# Reading a Nanobody Interface on a Tick TRAF-Type MATH Domain

The target was a TRAF1-6 MATH domain-containing protein from the tick genus *Rhipicephalus*; the sequence used may be one domain of it. MATH domains of TRAF proteins are best known for docking short peptide segments of receptors.

Target sequence: MFPGPYRAASKAGVFIGMLAFYDIYAKHELLTKDSDLEYIAVHGTVGGYAIYVDCWLQREDNGEDTVHFSPRLCGGEWDHYLQWPFSKKITVIVTHLTNSEKDIRLPMKEVSGHDYIKKPDSASCNLPVDSEDVKWKDLELNGFIVNKTLYVNIEFE

The binder was a nanobody, a single antibody domain that reaches its target mainly through three loops, CDR1, CDR2 and CDR3. Residues are counted straight along each chain, not by an antibody numbering scheme.

Starting nanobody: EVQLVESGGGLVQPGGSLRLSCAASGRTSSIRLMGWFRQAPGQEREFVALIYKSDESTDYSDSAKGRFTISRDNAKNTVYLQMNSLKPEDTGVYFCAAQFVRESNKLYWGQGTQVTVSS

This is the structural model for those sequences.
Amino acid sequence: MFPGPYRAASKAGVFIGMLAFYDIYAKHELLTKDSDLEYIAVHGTVGGYAIYVDCWLQREDNGEDTVHFSPRLCGGEWDHYLQWPFSKKITVIVTHLTNSEKDIRLPMKEVSGHDYIKKPDSASCNLPVDSEDVKWKDLELNGFIVNKTLYVNIEFE
Amino acid sequence: EVQLVESGGGLVQPGGSLRLSCAASGRTSSIRLMGWFRQAPGQEREFVALIYKSDESTDYSDSAKGRFTISRDNAKNTVYLQMNSLKPEDTGVYFCAAQFVRESNKLYWGQGTQVTVSS
Repeated sequence: MFPGPYRAASKAGVFIGMLAFYDIYAKHELLTKDSDLEYIAVHGTVGGYAIYVDCWLQREDNGEDTVHFSPRLCGGEWDHYLQWPFSKKITVIVTHLTNSEKDIRLPMKEVSGHDYIKKPDSASCNLPVDSEDVKWKDLELNGFIVNKTLYVNIEFE
Repeated sequence: EVQLVESGGGLVQPGGSLRLSCAASGRTSSIRLMGWFRQAPGQEREFVALIYKSDESTDYSDSAKGRFTISRDNAKNTVYLQMNSLKPEDTGVYFCAAQFVRESNKLYWGQGTQVTVSS
């Protein structure tokens, strides 16, 4: 049985949520020498927190393409019941549908600035933070993209 | 490196309007977003508005919604803040800011432009 796109929380008290970046090849095909940056934004909820996660695709000067992720906390219906300022560690888990041992964990740097961790203004999002990069070629060649879709799990620890 | 130059500040009566401009020059590739922050005397700098470069999506603080509009001129790497229905509490120094992809927790700042709303 395949592990699929979902992951369990790593331990008690940890929250996790799955996001899917559909049609990612369509965005990758837009990268050129003159248009070297594209992204897809997906909305989700983790542990009651509303978020967007931006998946960034970038063509480097050496011609190699990289991928990274930028979570941002957004105004959500549960905000009055949640801990603010935000204090959890965020990890993006690039999710391998058939072999969970291949998952790639991309932790964020410590998130501490007011405009990143405050309770968001209604109907808006805080400033984004960035994950580490992963090579596009590694995602494509190692089977992370299935039916033109890249799956991630966002972990709040 | 990137340079951000603000203009358009000044003195205006309550209920009036101002349009701020911010021109980005130098290193402008990979700018993810540009925005405006403001600082009143004795207060911390606070978010006002931002705009994403790639799709021009925008976000506003609660105090700015409905009165302020951020926009950009892609050809000139310039963002604007149209401020309508100005109030005395809008008084402060308005700073242009830019954030680059991969440079999280870092904002690049202009020198600021003074906005004063008083009779």

The target site combined strands, loops and a short helical stretch. It had greasy and aromatic patches (Leu37, Tyr39, Trp56, Tyr116, Leu127, Pro128, Val129) set among many acids (Asp36, Glu60, Asp61, Asp130, Asp133), with Arg72 as a basic point on one side. In the starting model, CDR1 and CDR3 covered most of the Pro128 to Asp133 stretch, while CDR2 lay towards Tyr39, Arg72 and Ser124.

Every verdict on binding below is a prediction, drawn from how a modelled interface scored; the structures were computed too, and nothing was measured. Each mutant was compared with the parent sequence, meaning the best design at that point.

## Leu33Ala

The mutation Leu33Ala, in CDR1, was predicted to impair binding severely, so the parent sequence stayed as it was. The nanobody's Leu33 had rested against Pro128 of the target. With alanine there, the model gave no placement of the nanobody that could be trusted. A likely reason is size: alanine is greasy too, but too short to fill the same space against the proline.

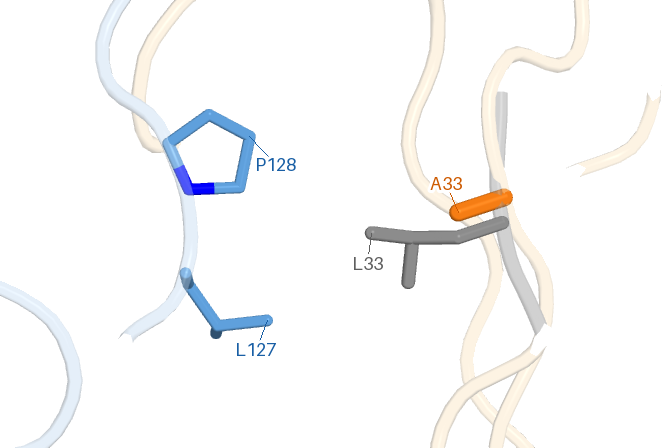
Leu33Ala near target residues Leu127 and Pro128, with the old side chain in gray, the new one in orange and the target's residues in blue. Throughout, dashed lines are the polar contacts of just the one model drawn; only those that persist from model to model count as bonds in the text.

## Ser54Asn, Asp59Glu, Asn105Phe and Leu107Val

This mutant carried Ser54Asn and Asp59Glu in CDR2 with Asn105Phe and Leu107Val in CDR3. It came out behind the parent sequence in the prediction and was set aside. Several contacts had actually grown. Asn54 lay more fully against the target's Tyr39, Glu59 formed a salt bridge with Arg72, and Phe105 spread over Lys109, Glu110, Val111, Tyr116 and Val129. In exchange, the side chain of Asn105 no longer bonded to the backbone of Glu110, and Val107 only grazed Leu127, where Leu107 had sat firmly. The shorter valine may have cost something, but four changes came together and none can be blamed alone.

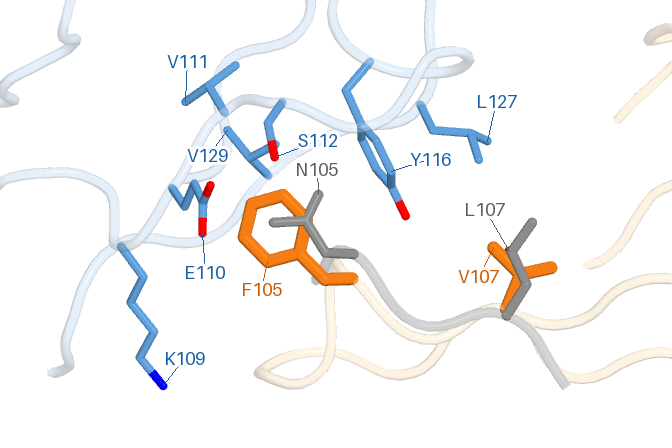
Asn105Phe and Leu107Val near target residues Lys109, Glu110, Val111, Ser112, Tyr116, Leu127 and Val129.

## Arg32Glu

Arg32Glu, in CDR1, was expected to be a far weaker binder, and the parent sequence was kept. Arg32 had been a busy residue: it formed a salt bridge with the target's Asp130, hydrogen-bonded to Ser70 and lay against Trp56 and Pro128. The glutamate mutant had no reliable modelled pose. The probable cause is charge, since the mutation put an acid where a base had been paired with an acid.

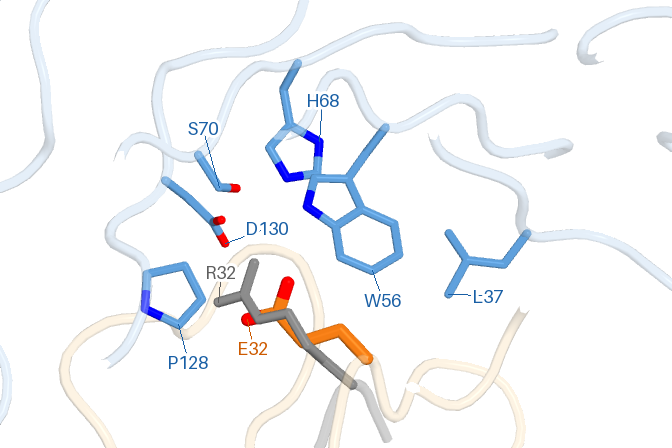
Arg32Glu near target residues Leu37, Trp56, His68, Ser70, Pro128 and Asp130.

## Asp59Ile and Gln99Val

Asp59Ile in CDR2 and Gln99Val in CDR3 were tried together, and the pair was predicted to impair binding. Neither was carried forward. Ile59 touched Ser124 and Cys125 of the target only lightly, whereas Asp59 had rested on Ser124. The larger change was at position 99. Gln99 had hydrogen-bonded to Tyr116 and to the backbone of Pro128, and Val99 held no lasting contact at all. Valine's side chain cannot form hydrogen bonds, which probably contributed, though the pair was never separated.

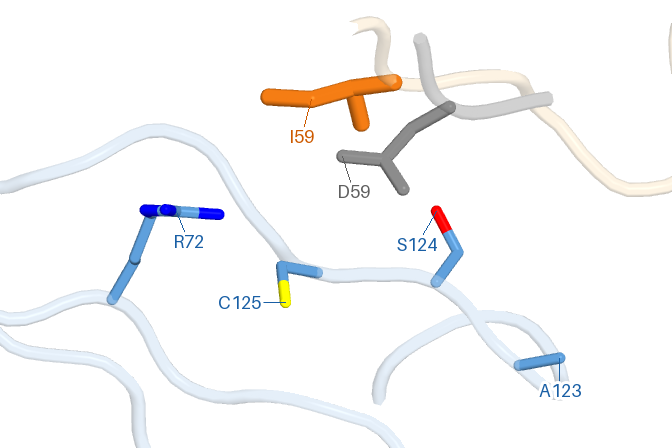
Asp59Ile near target residues Arg72, Ala123, Ser124 and Cys125.

## Arg102Lys and Asn105Phe

With Arg102Lys and Asn105Phe, both in CDR3, the mutant came out ahead in the prediction and became the new parent sequence. Lys102 kept the salt bridges that Arg102 had made with the target's Glu60 and Asp133, and it added a hydrogen bond to Gln58 and contact with His68. Phe105 replaced a single hydrogen bond to the backbone of Glu110 with broad contact across Val111, Ser112, Tyr116 and Val129. Elsewhere, Asp59 gained a salt bridge with Arg72, while Ser104 lost part of its hold on Asp130. An aromatic ring suits a patch containing valines and a tyrosine, so Phe105 plausibly helped, but the two mutations share the credit.

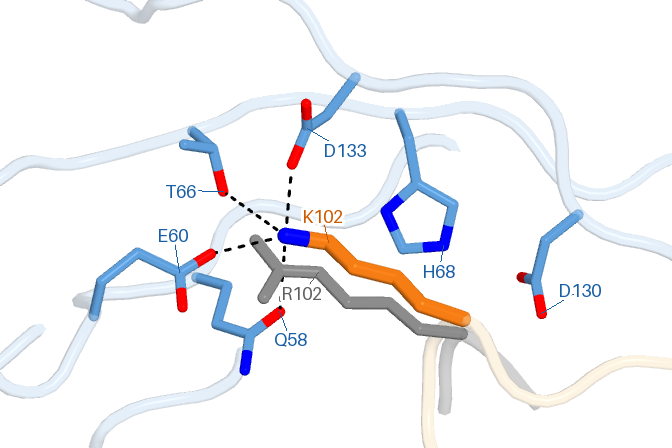
Arg102Lys near target residues Gln58, Glu60, Thr66, His68, Asp130 and Asp133.

## Ser30Tyr

Ser30Tyr, a single mutation in CDR1, was predicted to improve binding and was carried forward. Ser30 had made one hydrogen bond, to the target's Gln58. Tyr30 lay against Asp36 and Gln58, and its side chain hydrogen-bonded to Asp61 and to the backbone of Arg59. The nanobody's Phe37 also came into contact with Asp115. The gain probably reflects reach: tyrosine is much larger than serine yet still carries a hydroxyl for polar partners.

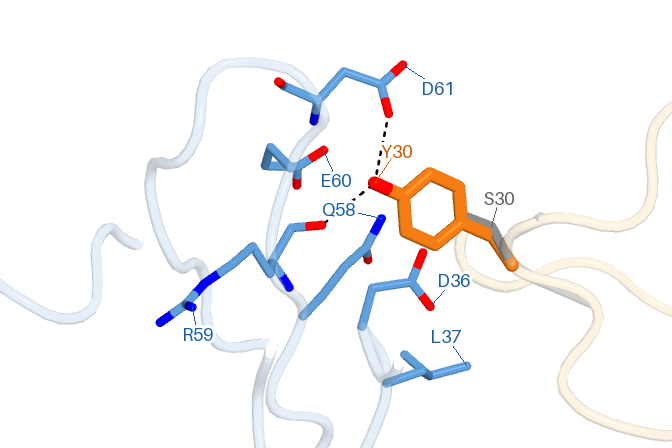
Ser30Tyr near target residues Asp36, Leu37, Gln58, Arg59, Glu60 and Asp61.

## Leu33Ile, Tyr52Phe, Ser54Gly and Phe105Trp

Here Leu33Ile in CDR1, Tyr52Phe and Ser54Gly in CDR2, and Phe105Trp in CDR3 were combined. The mutant was expected to bind far more weakly, and the parent sequence stood. Ile33 still sat against the target's Pro128. Phe52 kept its contact with Tyr39, Trp56 and Arg72 but, having no hydroxyl, lost the hydrogen bonds Tyr52 had made to Arg72 and to the target's Asp54. The most visible loss was at position 105, where Trp105 merely brushed Tyr116 and the contacts with Val111, Ser112 and Val129 disappeared. Perhaps the bulkier tryptophan did not fit where phenylalanine had, but the model does not isolate its share.

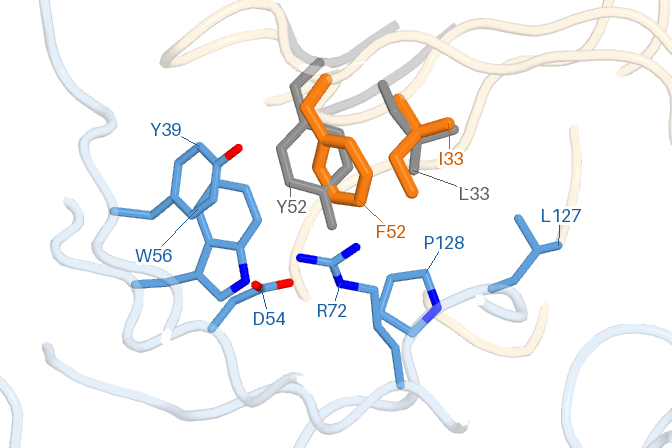
Tyr52Phe and Leu33Ile near target residues Tyr39, Asp54, Trp56, Arg72, Leu127 and Pro128.

## Asp55Ser

Asp55Ser, in CDR2, was predicted to make almost no difference, so it was not adopted. The contacts tell the same story. Asp55 had hydrogen-bonded to the target's Tyr39 and lain against it, and Ser55 did both as well. This suggests that a small polar side chain is enough here, and that the negative charge matters little.

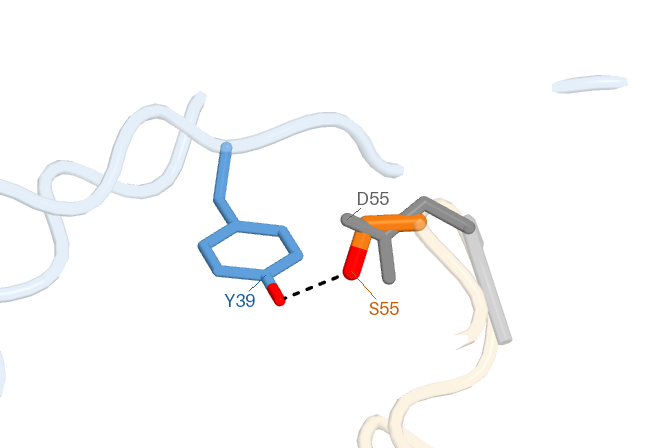
Asp55Ser near target residue Tyr39.

## Ser54Asn, Glu56Gly, Phe100Lys and Lys106His

This mutant joined Ser54Asn and Glu56Gly in CDR2 to Phe100Lys and Lys106His in CDR3. It was predicted to be a stronger binder and became the parent sequence. Asn54 rested more fully on the target's Tyr39 than Ser54 had. Position 56 made no lasting contact before or after, and positions 100 and 106 stayed at the fringe, lightly touching Asp130 and Tyr116 respectively. Around them, Leu33 reached Leu127, Asp59 reached Cys125, and Lys65 hydrogen-bonded to the backbone of Ser122, while Tyr52 lost its hydrogen bond to Arg72. Asparagine's extra length over serine may explain the closer contact with Tyr39, but the improvement belongs to the group.

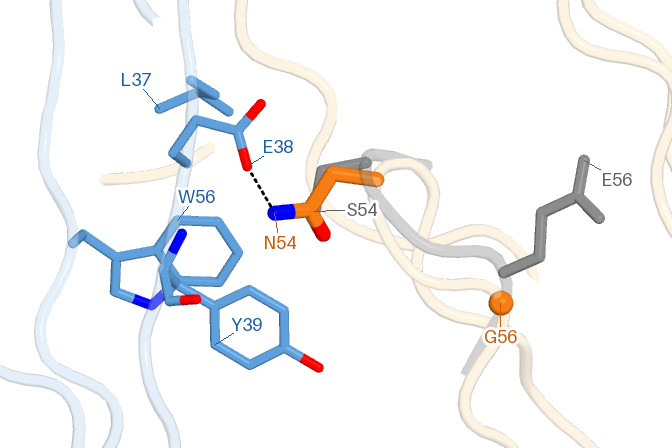
Ser54Asn and Glu56Gly near target residues Leu37, Glu38, Tyr39 and Trp56.

## Glu103Gly and Leu107Tyr

Glu103Gly and Leu107Tyr, both in CDR3, gave a mutant that fell far behind in the prediction, and neither was kept. Gly103 gained a hydrogen bond from its own backbone to the target's Asp130. Tyr107, however, only skimmed Leu127, which Leu107 had met squarely. In CDR1, Tyr30 exchanged its bonds to Asp61 and the backbone of Arg59 for one to Asp36, and Arg27 formed a salt bridge with Asp36. Losing a greasy contact at position 107 may have hurt, yet the listed contacts do not account for so large a drop.

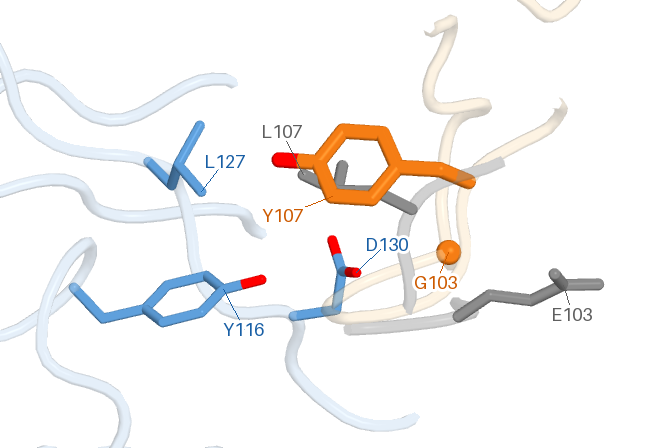
Leu107Tyr and Glu103Gly near target residues Tyr116, Leu127 and Asp130.

## Arg32Trp, Leu33Asn, Tyr52Leu and Lys100Asn

Arg32Trp and Leu33Asn in CDR1, Tyr52Leu in CDR2 and Lys100Asn in CDR3 went in together. Binding was predicted to be much weaker, and the parent sequence was retained. No dependable pose came out of the model, so there are no new contacts to read. What was at stake is clear: Arg32's salt bridge with the target's Asp130, Leu33's contact with Leu127 and Pro128, and Tyr52's with Tyr39, Trp56 and Arg72. Tryptophan has no positive charge to offer Asp130, a likely part of the problem, though the four effects cannot be separated.

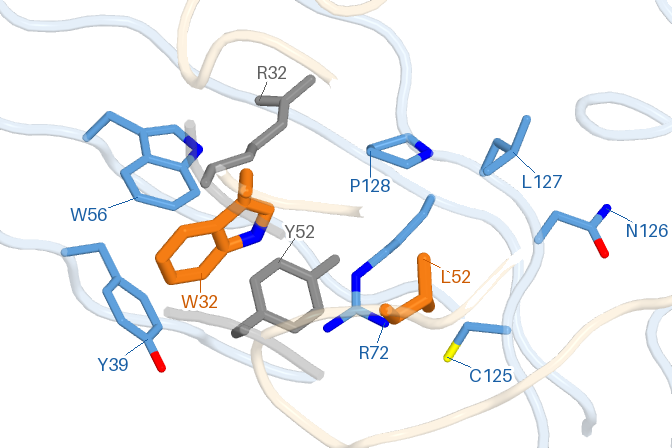
Arg32Trp and Tyr52Leu near target residues Tyr39, Trp56, Arg72, Cys125, Asn126, Leu127 and Pro128.

## Ser57Thr

Ser57Thr, in CDR2, came out level with the parent sequence in the prediction and was not taken up. Ser57 had hydrogen-bonded to the target's Tyr39, while Thr57 only touched it. At the same time, Tyr52 regained a hydrogen bond to Arg72. One gain may have balanced one loss.

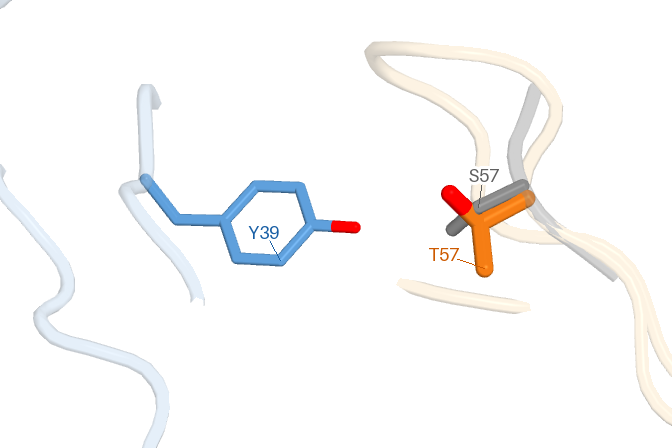
Ser57Thr near target residue Tyr39.

## Tyr30Ala, Arg32Trp, Asp55Ala and Ser104Asp

This mutant combined Tyr30Ala and Arg32Trp in CDR1 with Asp55Ala in CDR2 and Ser104Asp in CDR3. It was expected to be a far weaker binder, and the parent sequence remained. Once more the model offered no trustworthy placement. The mutations removed Tyr30's reach towards Asp36, Gln58 and Asp61 and Arg32's pairing with Asp130, and they set a new acid at position 104, where Ser104 had hydrogen-bonded to that same Asp130. Charge is a reasonable suspect at both 32 and 104, but nothing here isolates either.

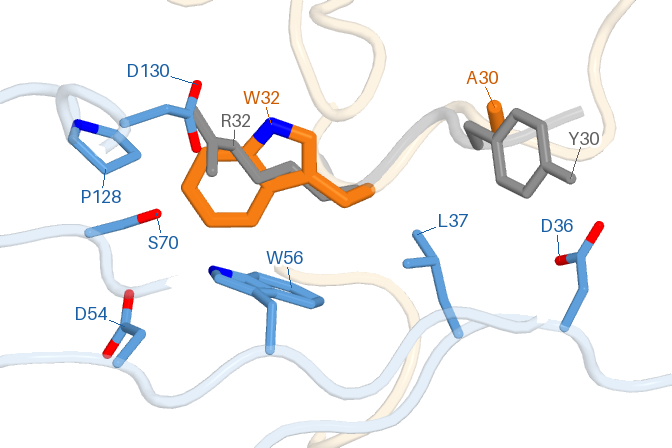
Arg32Trp and Tyr30Ala, with the variant laid onto the earlier design's pose, near target residues Asp36, Leu37, Asp54, Trp56, Ser70, Pro128 and Asp130.

## Asp55Phe, Asp59Leu, Lys102Asn and Leu107Val

Asp55Phe and Asp59Leu in CDR2 were joined by Lys102Asn and Leu107Val in CDR3. The combination was predicted to impair binding badly and was dropped, again without a credible pose. In the parent sequence, Lys102 had paired with the target's Glu60 and Asp133, and Asp59 with Arg72. Asparagine and leucine are uncharged and can form neither kind of salt bridge, which probably mattered, although the share of each mutation is unknown.

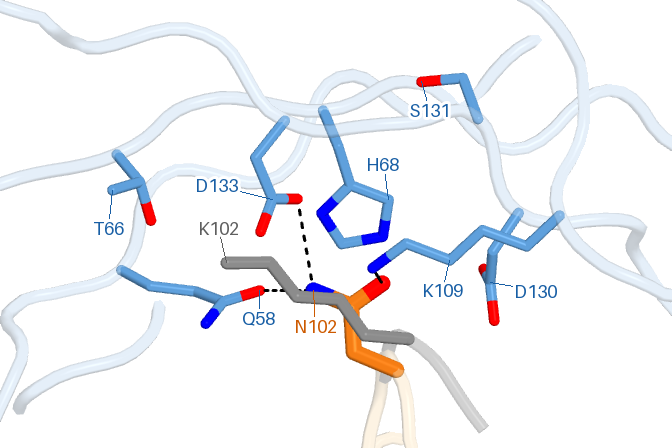
Lys102Asn near target residues Gln58, Thr66, His68, Lys109, Asp130, Ser131 and Asp133.

## Tyr30Trp

Tyr30Trp was predicted to bind about as well as the parent sequence, which was left unchanged. Trp30 hydrogen-bonded to the target's Asp36 and lay against Leu37, Gln58 and Glu60, but Tyr30's bonds to Asp61 and the backbone of Arg59 were gone. Nearby, Lys102 lost its hydrogen bonds to Gln58 and Thr66. Another large aromatic residue with some polar character seems to serve here about equally well.

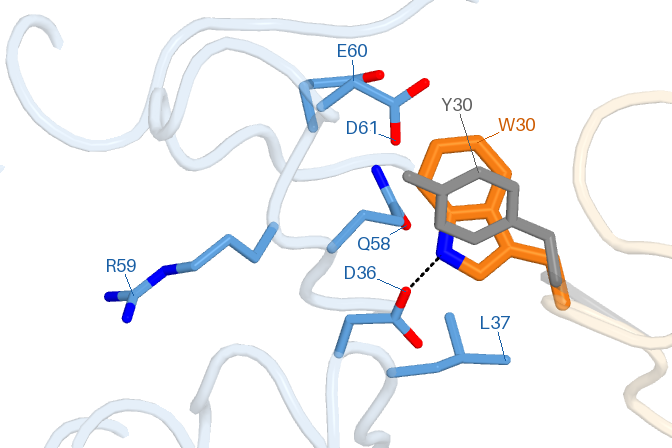
Tyr30Trp near target residues Asp36, Leu37, Gln58, Arg59, Glu60 and Asp61.

## Ile31Leu and Ser104Leu

Ile31Leu in CDR1 and Ser104Leu in CDR3 together came out behind in the prediction, and the parent sequence was kept. Position 31 grazed the target's Leu37 before and after. Ser104 had hydrogen-bonded to Asp130, both side chain and backbone, and touched Val129; Leu104 lay against Lys109 and Asp130 instead. Leucine's side chain cannot hydrogen-bond, so position 104 is the likelier source of the loss, though the two were not tested apart.

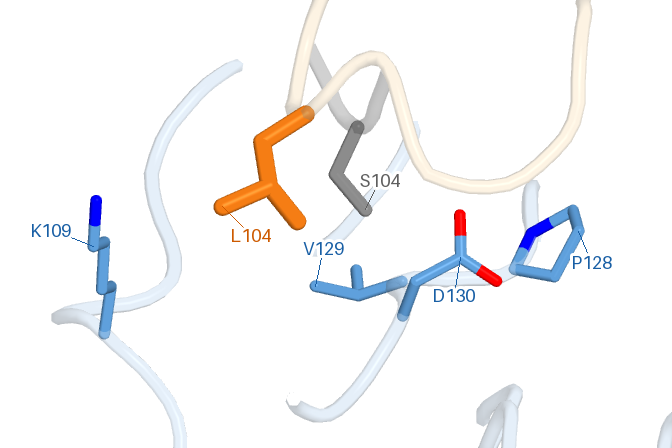
Ser104Leu near target residues Lys109, Pro128, Val129 and Asp130.

## Tyr30Arg

Tyr30Arg was predicted to leave binding about the same, and it was not carried forward. Arg30 formed salt bridges with the target's Asp36 and Glu60, touched Leu37 and Gln58, and kept a side-chain hydrogen bond to the backbone of Arg59. Against that, Gln99 lost its bond to the backbone of Pro128, and Lys102 lost those to Gln58 and Thr66. A positive charge suits this acidic corner, but its benefit may have been offset by those losses.

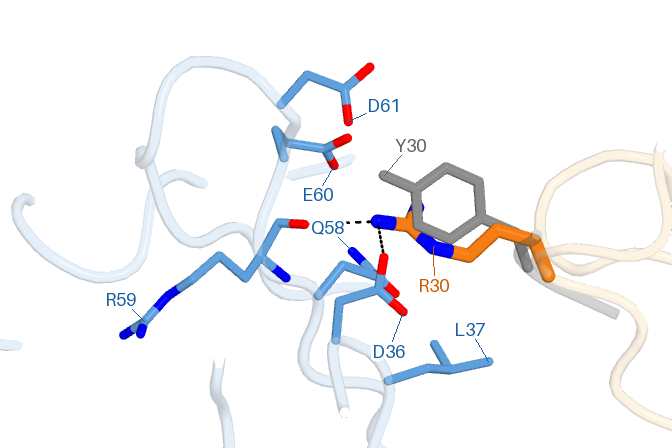
Tyr30Arg near target residues Asp36, Leu37, Gln58, Arg59, Glu60 and Asp61.

## The Best Design

The best design was the parent sequence that came from the Ser54Asn, Glu56Gly, Phe100Lys and Lys106His mutant. It also carried Arg102Lys, Asn105Phe and Ser30Tyr, and it was predicted to be a far stronger binder than the starting nanobody.

Best design: EVQLVESGGGLVQPGGSLRLSCAASGRTSYIRLMGWFRQAPGQEREFVALIYKNDGSTDYSDSAKGRFTISRDNAKNTVYLQMNSLKPEDTGVYFCAAQKVKESFHLYWGQGTQVTVSS

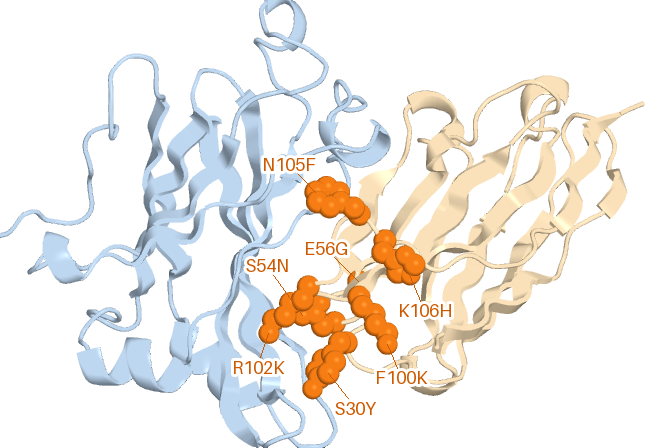
The whole final complex, with the target in pale blue, the binder in pale orange and the side chains that differ from the start as orange spheres.

## What This Target Wants from a Binder

The predictions favored a nanobody that answers the target's acids with bases and its greasy patches with well-sized greasy side chains. The clearest evidence came from single mutations in CDR1. Position 32 wanted a positive charge for Asp130, and an acid there was predicted to be ruinous. Position 33 wanted leucine against Pro128, since alanine was too small. Position 30 wanted reach: tyrosine was predicted to beat serine, with tryptophan and arginine about equal to tyrosine.

Other lessons rest on grouped mutations and deserve more caution. In CDR3, position 102 appeared to want a base for Glu60 and Asp133, and position 105 a phenylalanine beside Val111, Tyr116 and Val129, though phenylalanine also appeared in one losing group. Leucine at 107, glutamine at 99 and serine at 104 all had their replacements only in mutants that fell behind. In CDR2, an aromatic residue at 52 and an acid at 59, near Arg72, looked worth keeping, while 55 tolerated either aspartate or serine, and 57 either serine or threonine.

What to avoid, on these predictions, is new negative charge near Asp130, shortened side chains against Pro128, and greasy replacements where a polar side chain is already bonded to the target.